Scientist: The target is an anti-sigma factor antagonist from Pseudonocardiaceae, or possibly one domain of it: MDFRGCTPYEEHPMSTDVFHDEELVSVDVSREADVVVVRVTGELDMSTLEPVERAVWQELAADPRGLVVDMRDVTFCGSTGLRLLVQARQRATSTRAGFRVVTAMNPTVSRVLEISGLDTVFEQCESVSDAVRELTAAA

The starting design is a 69-residue minibinder: MSEKEIKKKIKKALKRFFKEGEKDLQELYKELMEEFKGNPEMLKKIKNMAKKYLKNYREFMEEEEEEAQ

Modelled complex:
């Protein structure tokens, strides 16, 4: 089905969206049993880091039981994204919050973790459900 | 997605990662070493991670140069 009849408010004459790189990344925050899940979709690099970083820091400031970063739909993760993950884990650890990353079936992300050695630093999970269960069971 | 397409996607991502990331990775390893200051076994692991990264970087760049010739 080719439904192309909905065309574009985005073509209106005043668009400030050209100055935002959030279109290359989207961030969704959800909560399960006082564990925060930050789902990242798209590219995670220096030009797209800000909205992801803001969500992560805002959620960690609320002292959650744990933080899950869901990277399954990340299409590229640069070194600035990896640095954010390390910093988020450090911050969570300092407040005794658990930290998990979900990378299942995402070879581009798991390969950069492997070549950087960070695959040995993060607790990686196959699903958000597994991550939440581990964080709520371990308390 | 075929195995060939996956390999091509990974190679493109690695090229972009290596091009953009060396300074940030060096800072990342320094931050990890500070976190584990006083833990000699972890400090050795982090230094080996940094060495492994540099080896991977060099091997990837050598392969790129050979393919470009």
């Amino acid at each position: 089905m080719d439904f192309r009849g909905c065309t574009p408010y985005e073509e209106h004459p005043m668009s400030t969206d050209v100055f935002h790189d959030e279109e290359l990344v989207s961030v969704d925050v959800s909560r399960e049993a006082d564990v925060v899940v930050v789902r990242v979709t798209g590219e995670l690099d220096m030009s797209t880091l800000e909205p992801v970083e803001r969500a992560v820091w805002q959620e960690l400031a609320a002292d959650p039981r744990g933080l899950v970063v869901d990277m399954r739909d990340v299409t590229f993760c640069g070194s600035t994204g990896l640095r954010l993950l390390v910093q988020a884990r450090q911050r969570a650890t300092s407040t005794r919050a658990g930290f998990r990353v979900v990378t299942a079936m995402n070879p581009t992300v798991s390969r950069v973790l492997e070549i950087s050695g960070l695959d040995t630093v993060f607790e990686q999970c196959e699903s958000v459900s597994d991550a939440v269960r581990e964080l709520t069971a371990a308390a | 997605m075929s195995e060939k397409e996956i390999k091509k996607k990974i190679k493109k991502a690695l090229k972009r990662f290596f091009k953009e990331g060396e300074k940030d990775l060096q800072e990342l390893y320094k931050e990890l070493m500070e976190e584990f200051k006083g833990n000699p076994e972890m400090l050795k692991k982090i230094k080996n991670m940094a060495k492994k990264y540099l080896k991977n970087y060099r091997e990837f760049m050598e392969e790129e140069e050979e393919e470009a010739q």

Where do they meet?

Colleague: Mainly along the binder's first helix, with help from its second. The target offers two helical stretches and nearby loops, with hydrophobic residues such as Phe76, Leu82 and Ile115 among charged ones such as Asp45, Arg83 and Arg111. All the structures and outcomes here are computed, not measured.

Scientist: The first candidate puts leucine in place of Arg16 and isoleucine in place of Phe18. Arg16 forms salt bridges with target Glu43 and Asp45 and rests on Phe76, while Phe18 touches target Ile115. Keep it or drop it?

Colleague: Drop it; predicted binding suffers badly. No reliable bound arrangement emerges. Losing the salt bridges is a plausible cause, but the two mutations can't be separated.

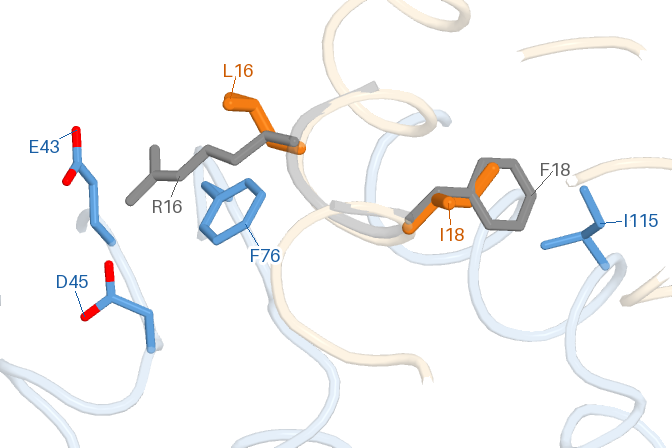
Leucine in place of Arg16 and isoleucine in place of Phe18, with old side chains gray, new ones orange, and target Glu43, Asp45, Phe76 and Ile115 blue. Here and below, any dashes link polar atoms that lie close in one sampled model; the text goes by what most predictions agree on, which may be fewer bonds.

Scientist: Take valine in place of both Ala13, which grazes target Phe76 and Thr108, and Leu32, which sits against target Val86. Which binds more strongly, this or the parent, our best design so far?

Colleague: The parent, by a wide predicted margin. Val13 settles against target Phe76 and Thr108, but Val32 hardly reaches target Val86. The shorter side chain at 32 may be costly, though either mutation could contribute.

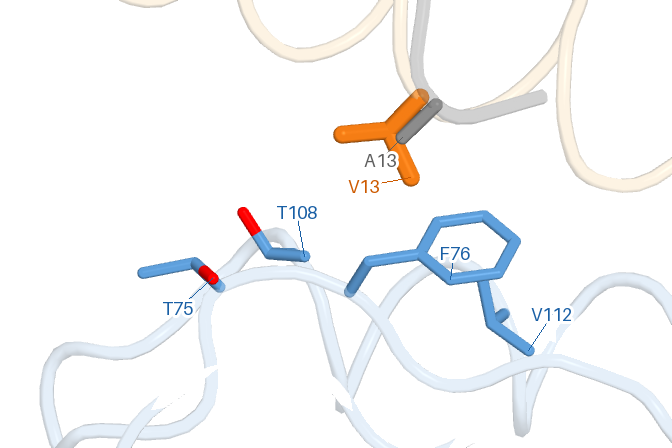
Valine in place of Ala13, beside target Thr75, Phe76, Thr108 and Val112.

Scientist: Gly21's backbone hydrogen-bonds to target Ser79, and Lys52 brushes target Glu114 and Ile115. With asparagine in place of Gly21 and alanine in place of Lys52, how does the binder compare?

Colleague: It's predicted to bind comparably, so the parent stays. Asn21 contacts target Gly78 and Ser79, hydrogen-bonding to the latter. Ala52 has no lasting contact, and binder Asn56 loses its bond to target Ile115's backbone. Gains and losses may cancel.

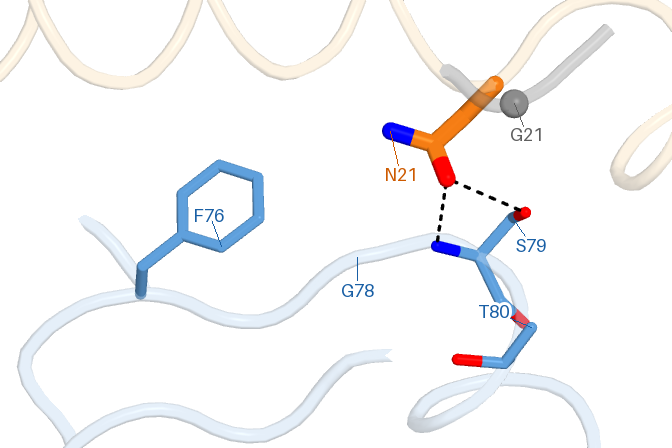
Asparagine in place of Gly21, beside target Phe76, Gly78, Ser79 and Thr80.

Scientist: Would you keep tyrosine in place of Glu20, whose negative charge lies near that of target Asp45?

Colleague: Drop it; computed binding is far worse, with no dependable placement on the target. Removing a repulsion sounds helpful, but perhaps the ring is too bulky here. There are no reliable contacts to settle that.

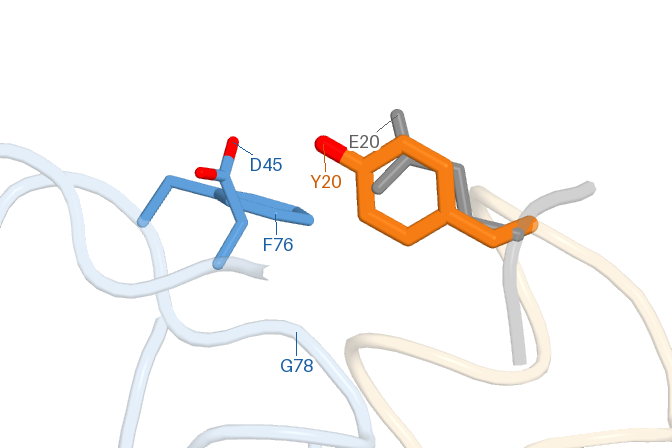
Tyrosine in place of Glu20, laid onto the parent's pose beside target Asp45, Phe76 and Gly78.

Scientist: Ile10 lies against target Pro107 and Arg111, and Ala13 only skims target Phe76 and Thr108. Rank glutamate in place of Ile10, plus methionine in place of Ala13, against the parent.

Colleague: The candidate appears stronger in the prediction and becomes the parent. Glu10 stays against target Arg111 and adds a salt bridge to it. Met13 reaches target Phe76, Thr108, Arg111 and Val112. Elsewhere, binder Asp24 gains a hydrogen bond to target Thr80, while binder Leu14 leaves target Arg111. Charge pairing and fuller hydrophobic packing could both help, so neither mutation gets sole credit.

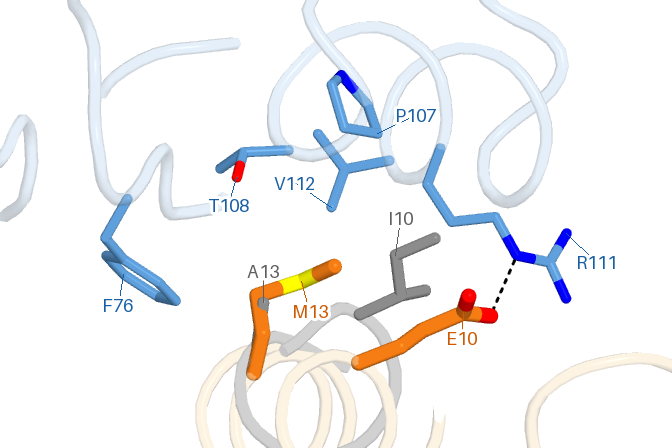
Glutamate in place of Ile10 and methionine in place of Ala13, beside target Phe76, Pro107, Thr108, Arg111 and Val112.

Scientist: With proline in place of Glu27, which leans on target Arg83, how does binding compare?

Colleague: It's modelled as comparable, and the parent stands. Pro27 scarcely meets target Arg83, but binder Glu20, Met49 and Tyr53 gain contacts with target Ser79, Leu118 and Ile115, respectively. These may offset the strain proline usually puts on a helix.

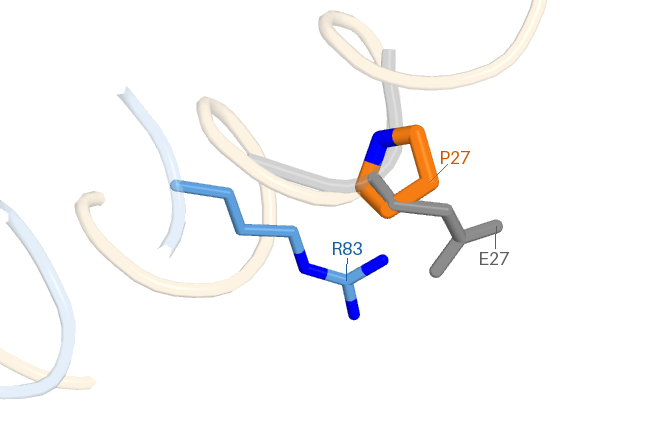
Proline in place of Glu27, beside target Arg83.

Scientist: Tyr29 hydrogen-bonds to the backbone of target Ser116. Keep or drop threonine in its place?

Colleague: Drop it; predicted binding falls sharply. Thr29 makes no stable target contact. It has a hydroxyl too, but probably can't span the distance that tyrosine's ring does. Binder Met49 also trades target Val121 for Leu118, and binder Glu20 gains a hydrogen bond to target Met46's backbone.

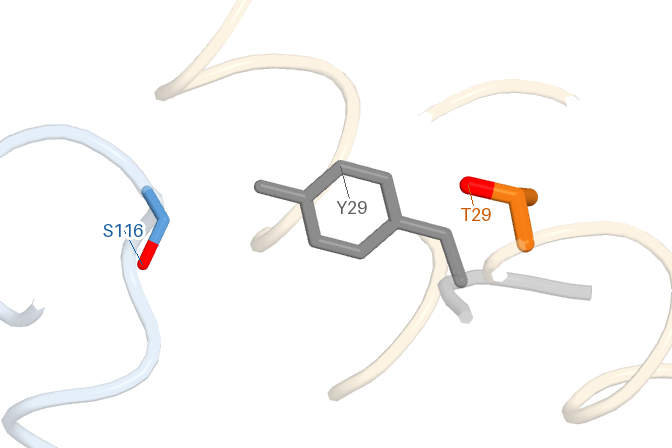
Threonine in place of Tyr29, beside target Ser116.

Scientist: Leu28 nestles among target Leu82, Arg83, Val86 and Leu118. Which is stronger, isoleucine in place of Leu28 or the parent?

Colleague: The candidate is predicted to be stronger, so it's the new parent. Ile28 keeps those contacts except Val86, and binder Leu32 now reaches target Val121. Branching closer to the backbone may let the neighboring hydrophobic side chains fit together better.

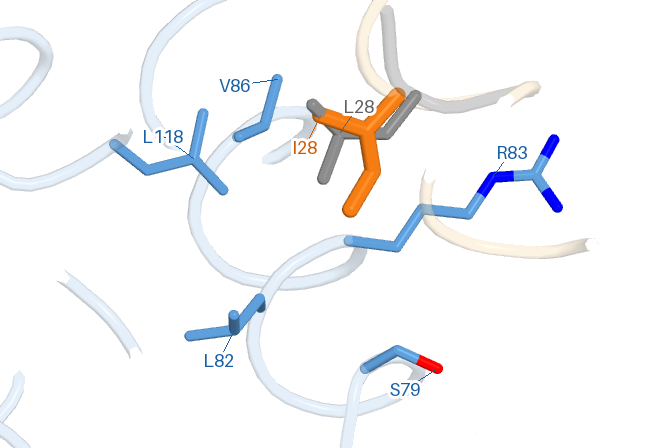
Isoleucine in place of Leu28, beside target Ser79, Leu82, Arg83, Val86 and Leu118.

Scientist: In this parent, Lys52 hydrogen-bonds to target Glu114's backbone. How does valine in place of Lys52 compare?

Colleague: Expected binding is similar, so lysine stays. Val52 rests against target Gly117 instead, perhaps exchanging one modest contact for another.

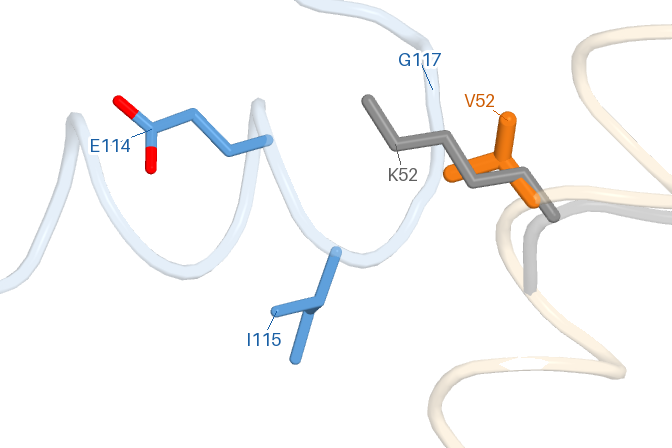
Valine in place of Lys52, beside target Glu114, Ile115 and Gly117.

Scientist: Leu32 now touches target Val86 and Val121. Would you keep valine in place of Leu32 on its own?

Colleague: Drop it; modelled binding suffers. Val32 only grazes target Val86 and Gln90 and loses Val121. With the mutation isolated, it seems this patch needs leucine's reach as well as its hydrophobicity.

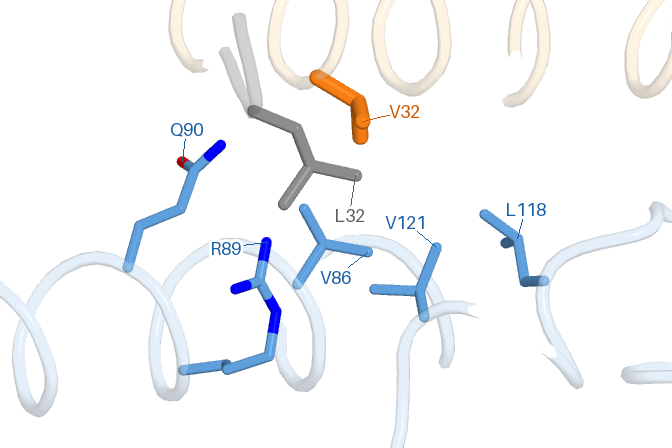
Valine in place of Leu32, beside target Val86, Arg89, Gln90, Leu118 and Val121.

Scientist: Glu31 forms a salt bridge with target Arg83 and hydrogen-bonds to target Gln87 and, through its own backbone, Gln90. Which ranks higher, methionine in place of Glu31 or the parent?

Colleague: Neither; they look equivalent in the prediction, so the parent remains. Met31 lies along target Val86, Gln87 and Gln90 and keeps the backbone bond, while binder Asp24 gains a bond to target Thr80's backbone. These contacts may make up for the lost polar ones.

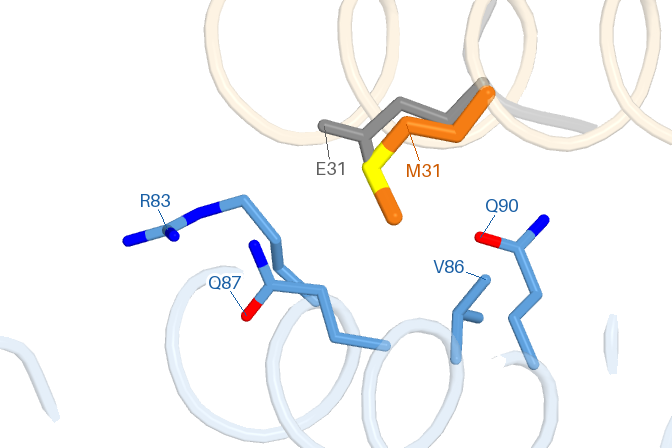
Methionine in place of Glu31, beside target Arg83, Val86, Gln87 and Gln90.

Scientist: Pair that same mutation with tyrosine in place of Phe36, which just brushes target Arg89. How does that compare?

Colleague: Computed binding is again comparable, and neither is carried forward. Tyr36 is just as marginal, so its hydroxyl probably adds little. Met31 lies against target Val86 and Gln87, binder Asp24's extra bond recurs, and binder Glu27 leaves target Arg83.

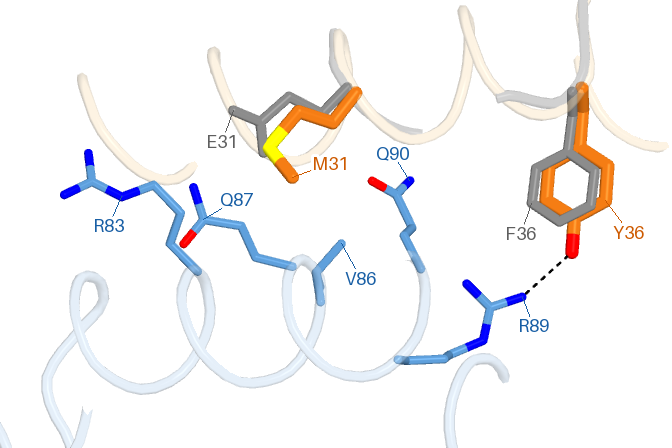
Methionine in place of Glu31 and tyrosine in place of Phe36, beside target Arg83, Val86, Gln87, Arg89 and Gln90.

Scientist: Ile6 has no consistent target contact in this parent. Keep or drop phenylalanine in its place?

Colleague: Either way; predicted binding doesn't shift, so isoleucine stays. Phe6 finds no regular partner either, probably because it sits at the interface's edge.

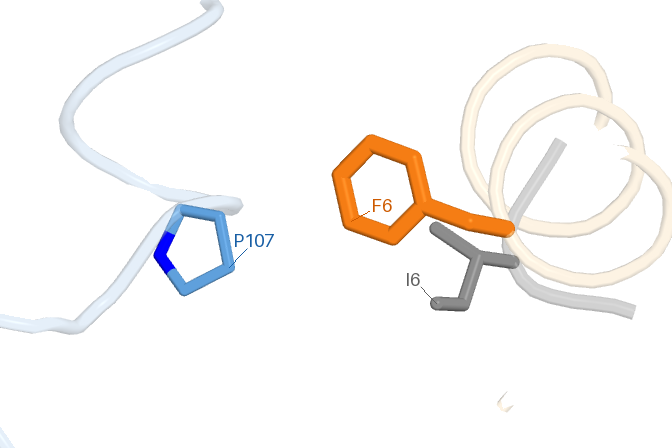
Phenylalanine in place of Ile6, beside target Pro107.

Scientist: Leu25 touches target Ser79. Which binds more strongly, methionine in place of Leu25 or the parent?

Colleague: Neither, as modelled, and the parent is retained. Met25 touches target Ser116 as well as Ser79, but meeting a small polar residue may bury little extra hydrophobic surface.

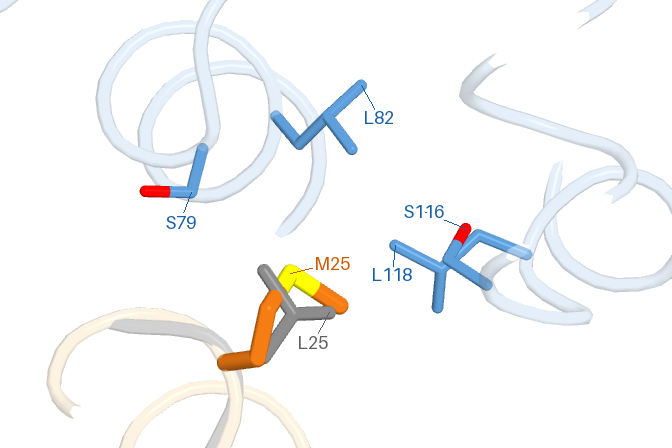
Methionine in place of Leu25, beside target Ser79, Leu82, Ser116 and Leu118.

Scientist: And with both together, phenylalanine in place of Ile6 and methionine in place of Leu25?

Colleague: That's also expected to bind comparably, leaving the parent unchanged. Phe6 now meets target Pro107, and Met25 again touches both target serines, but these contacts seem to count for little.

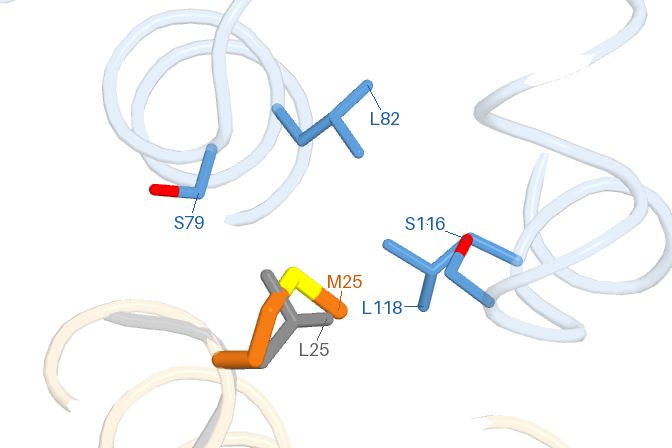
Methionine in place of Leu25 in the paired candidate, beside target Ser79, Leu82, Ser116 and Leu118.

Scientist: Phe18 rests on target Ile115, and Glu31 engages target Arg83, Gln87 and Gln90. Would you keep leucine in place of Phe18 with asparagine in place of Glu31?

Colleague: Drop it; predicted binding suffers. Leu18 still meets target Ile115, but Asn31 bonds only to target Gln90. Binder Asp24 loses target Thr80 and binder Leu32 loses target Val121, though binder Leu14 regains target Arg111. Since methionine is tolerated at 31, the missing salt bridge alone is an unlikely explanation. Asparagine may offer too little packing in exchange, or losing the ring at 18 may matter.

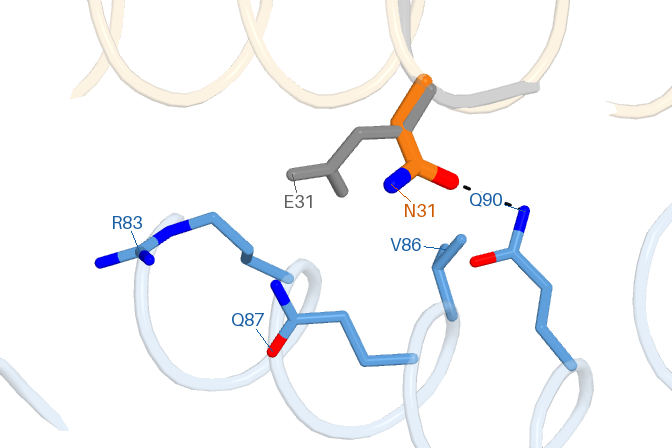
Asparagine in place of Glu31, beside target Arg83, Val86, Gln87 and Gln90.

Scientist: Which design comes out best?

Colleague: The one with glutamate in place of Ile10, methionine in place of Ala13 and isoleucine in place of Leu28. It's predicted to bind far better than the start, with a confidently modelled interface: MSEKEIKKKEKKMLKRFFKEGEKDLQEIYKELMEEFKGNPEMLKKIKNMAKKYLKNYREFMEEEEEEAQ

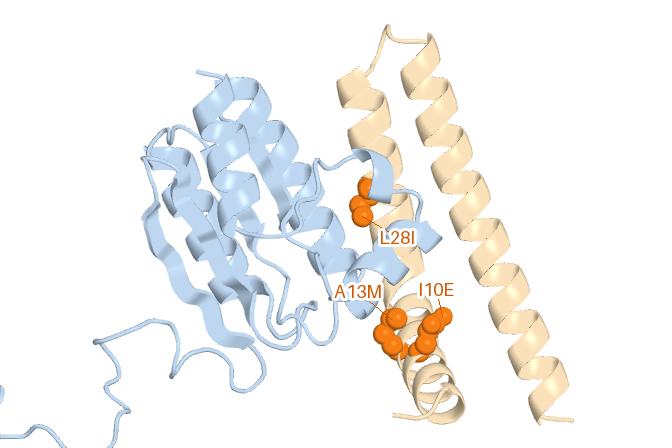
The final complex, with the target pale blue, the binder pale orange and the side chains that differ from the start as orange spheres.

Scientist: So what does this target want from a binder?

Colleague: The predictions favor a helical face with well-fitted hydrophobic side chains: isoleucine at 28 against target Leu82 and Leu118, and leucine at 32 reaching target Val86 and Val121. They favor methionine at 13, over target Phe76 and Val112, together with glutamate at 10 opposite target Arg111. Binder Phe17 lies centrally, and binder Asp24 and Glu35 pair with target Arg83 and Arg89, though no candidate tests those three.

They also favor keeping binder Tyr29 for its reach to target Ser116's backbone and, on evidence from paired mutations only, binder Arg16 at the acidic loop and Phe18 on target Ile115. Binder position 31 accepts glutamate or methionine, and 6, 25 and 52 tolerate the changes tried. What they disfavor is shortening the side chains at 29 or 32, or putting tyrosine at 20.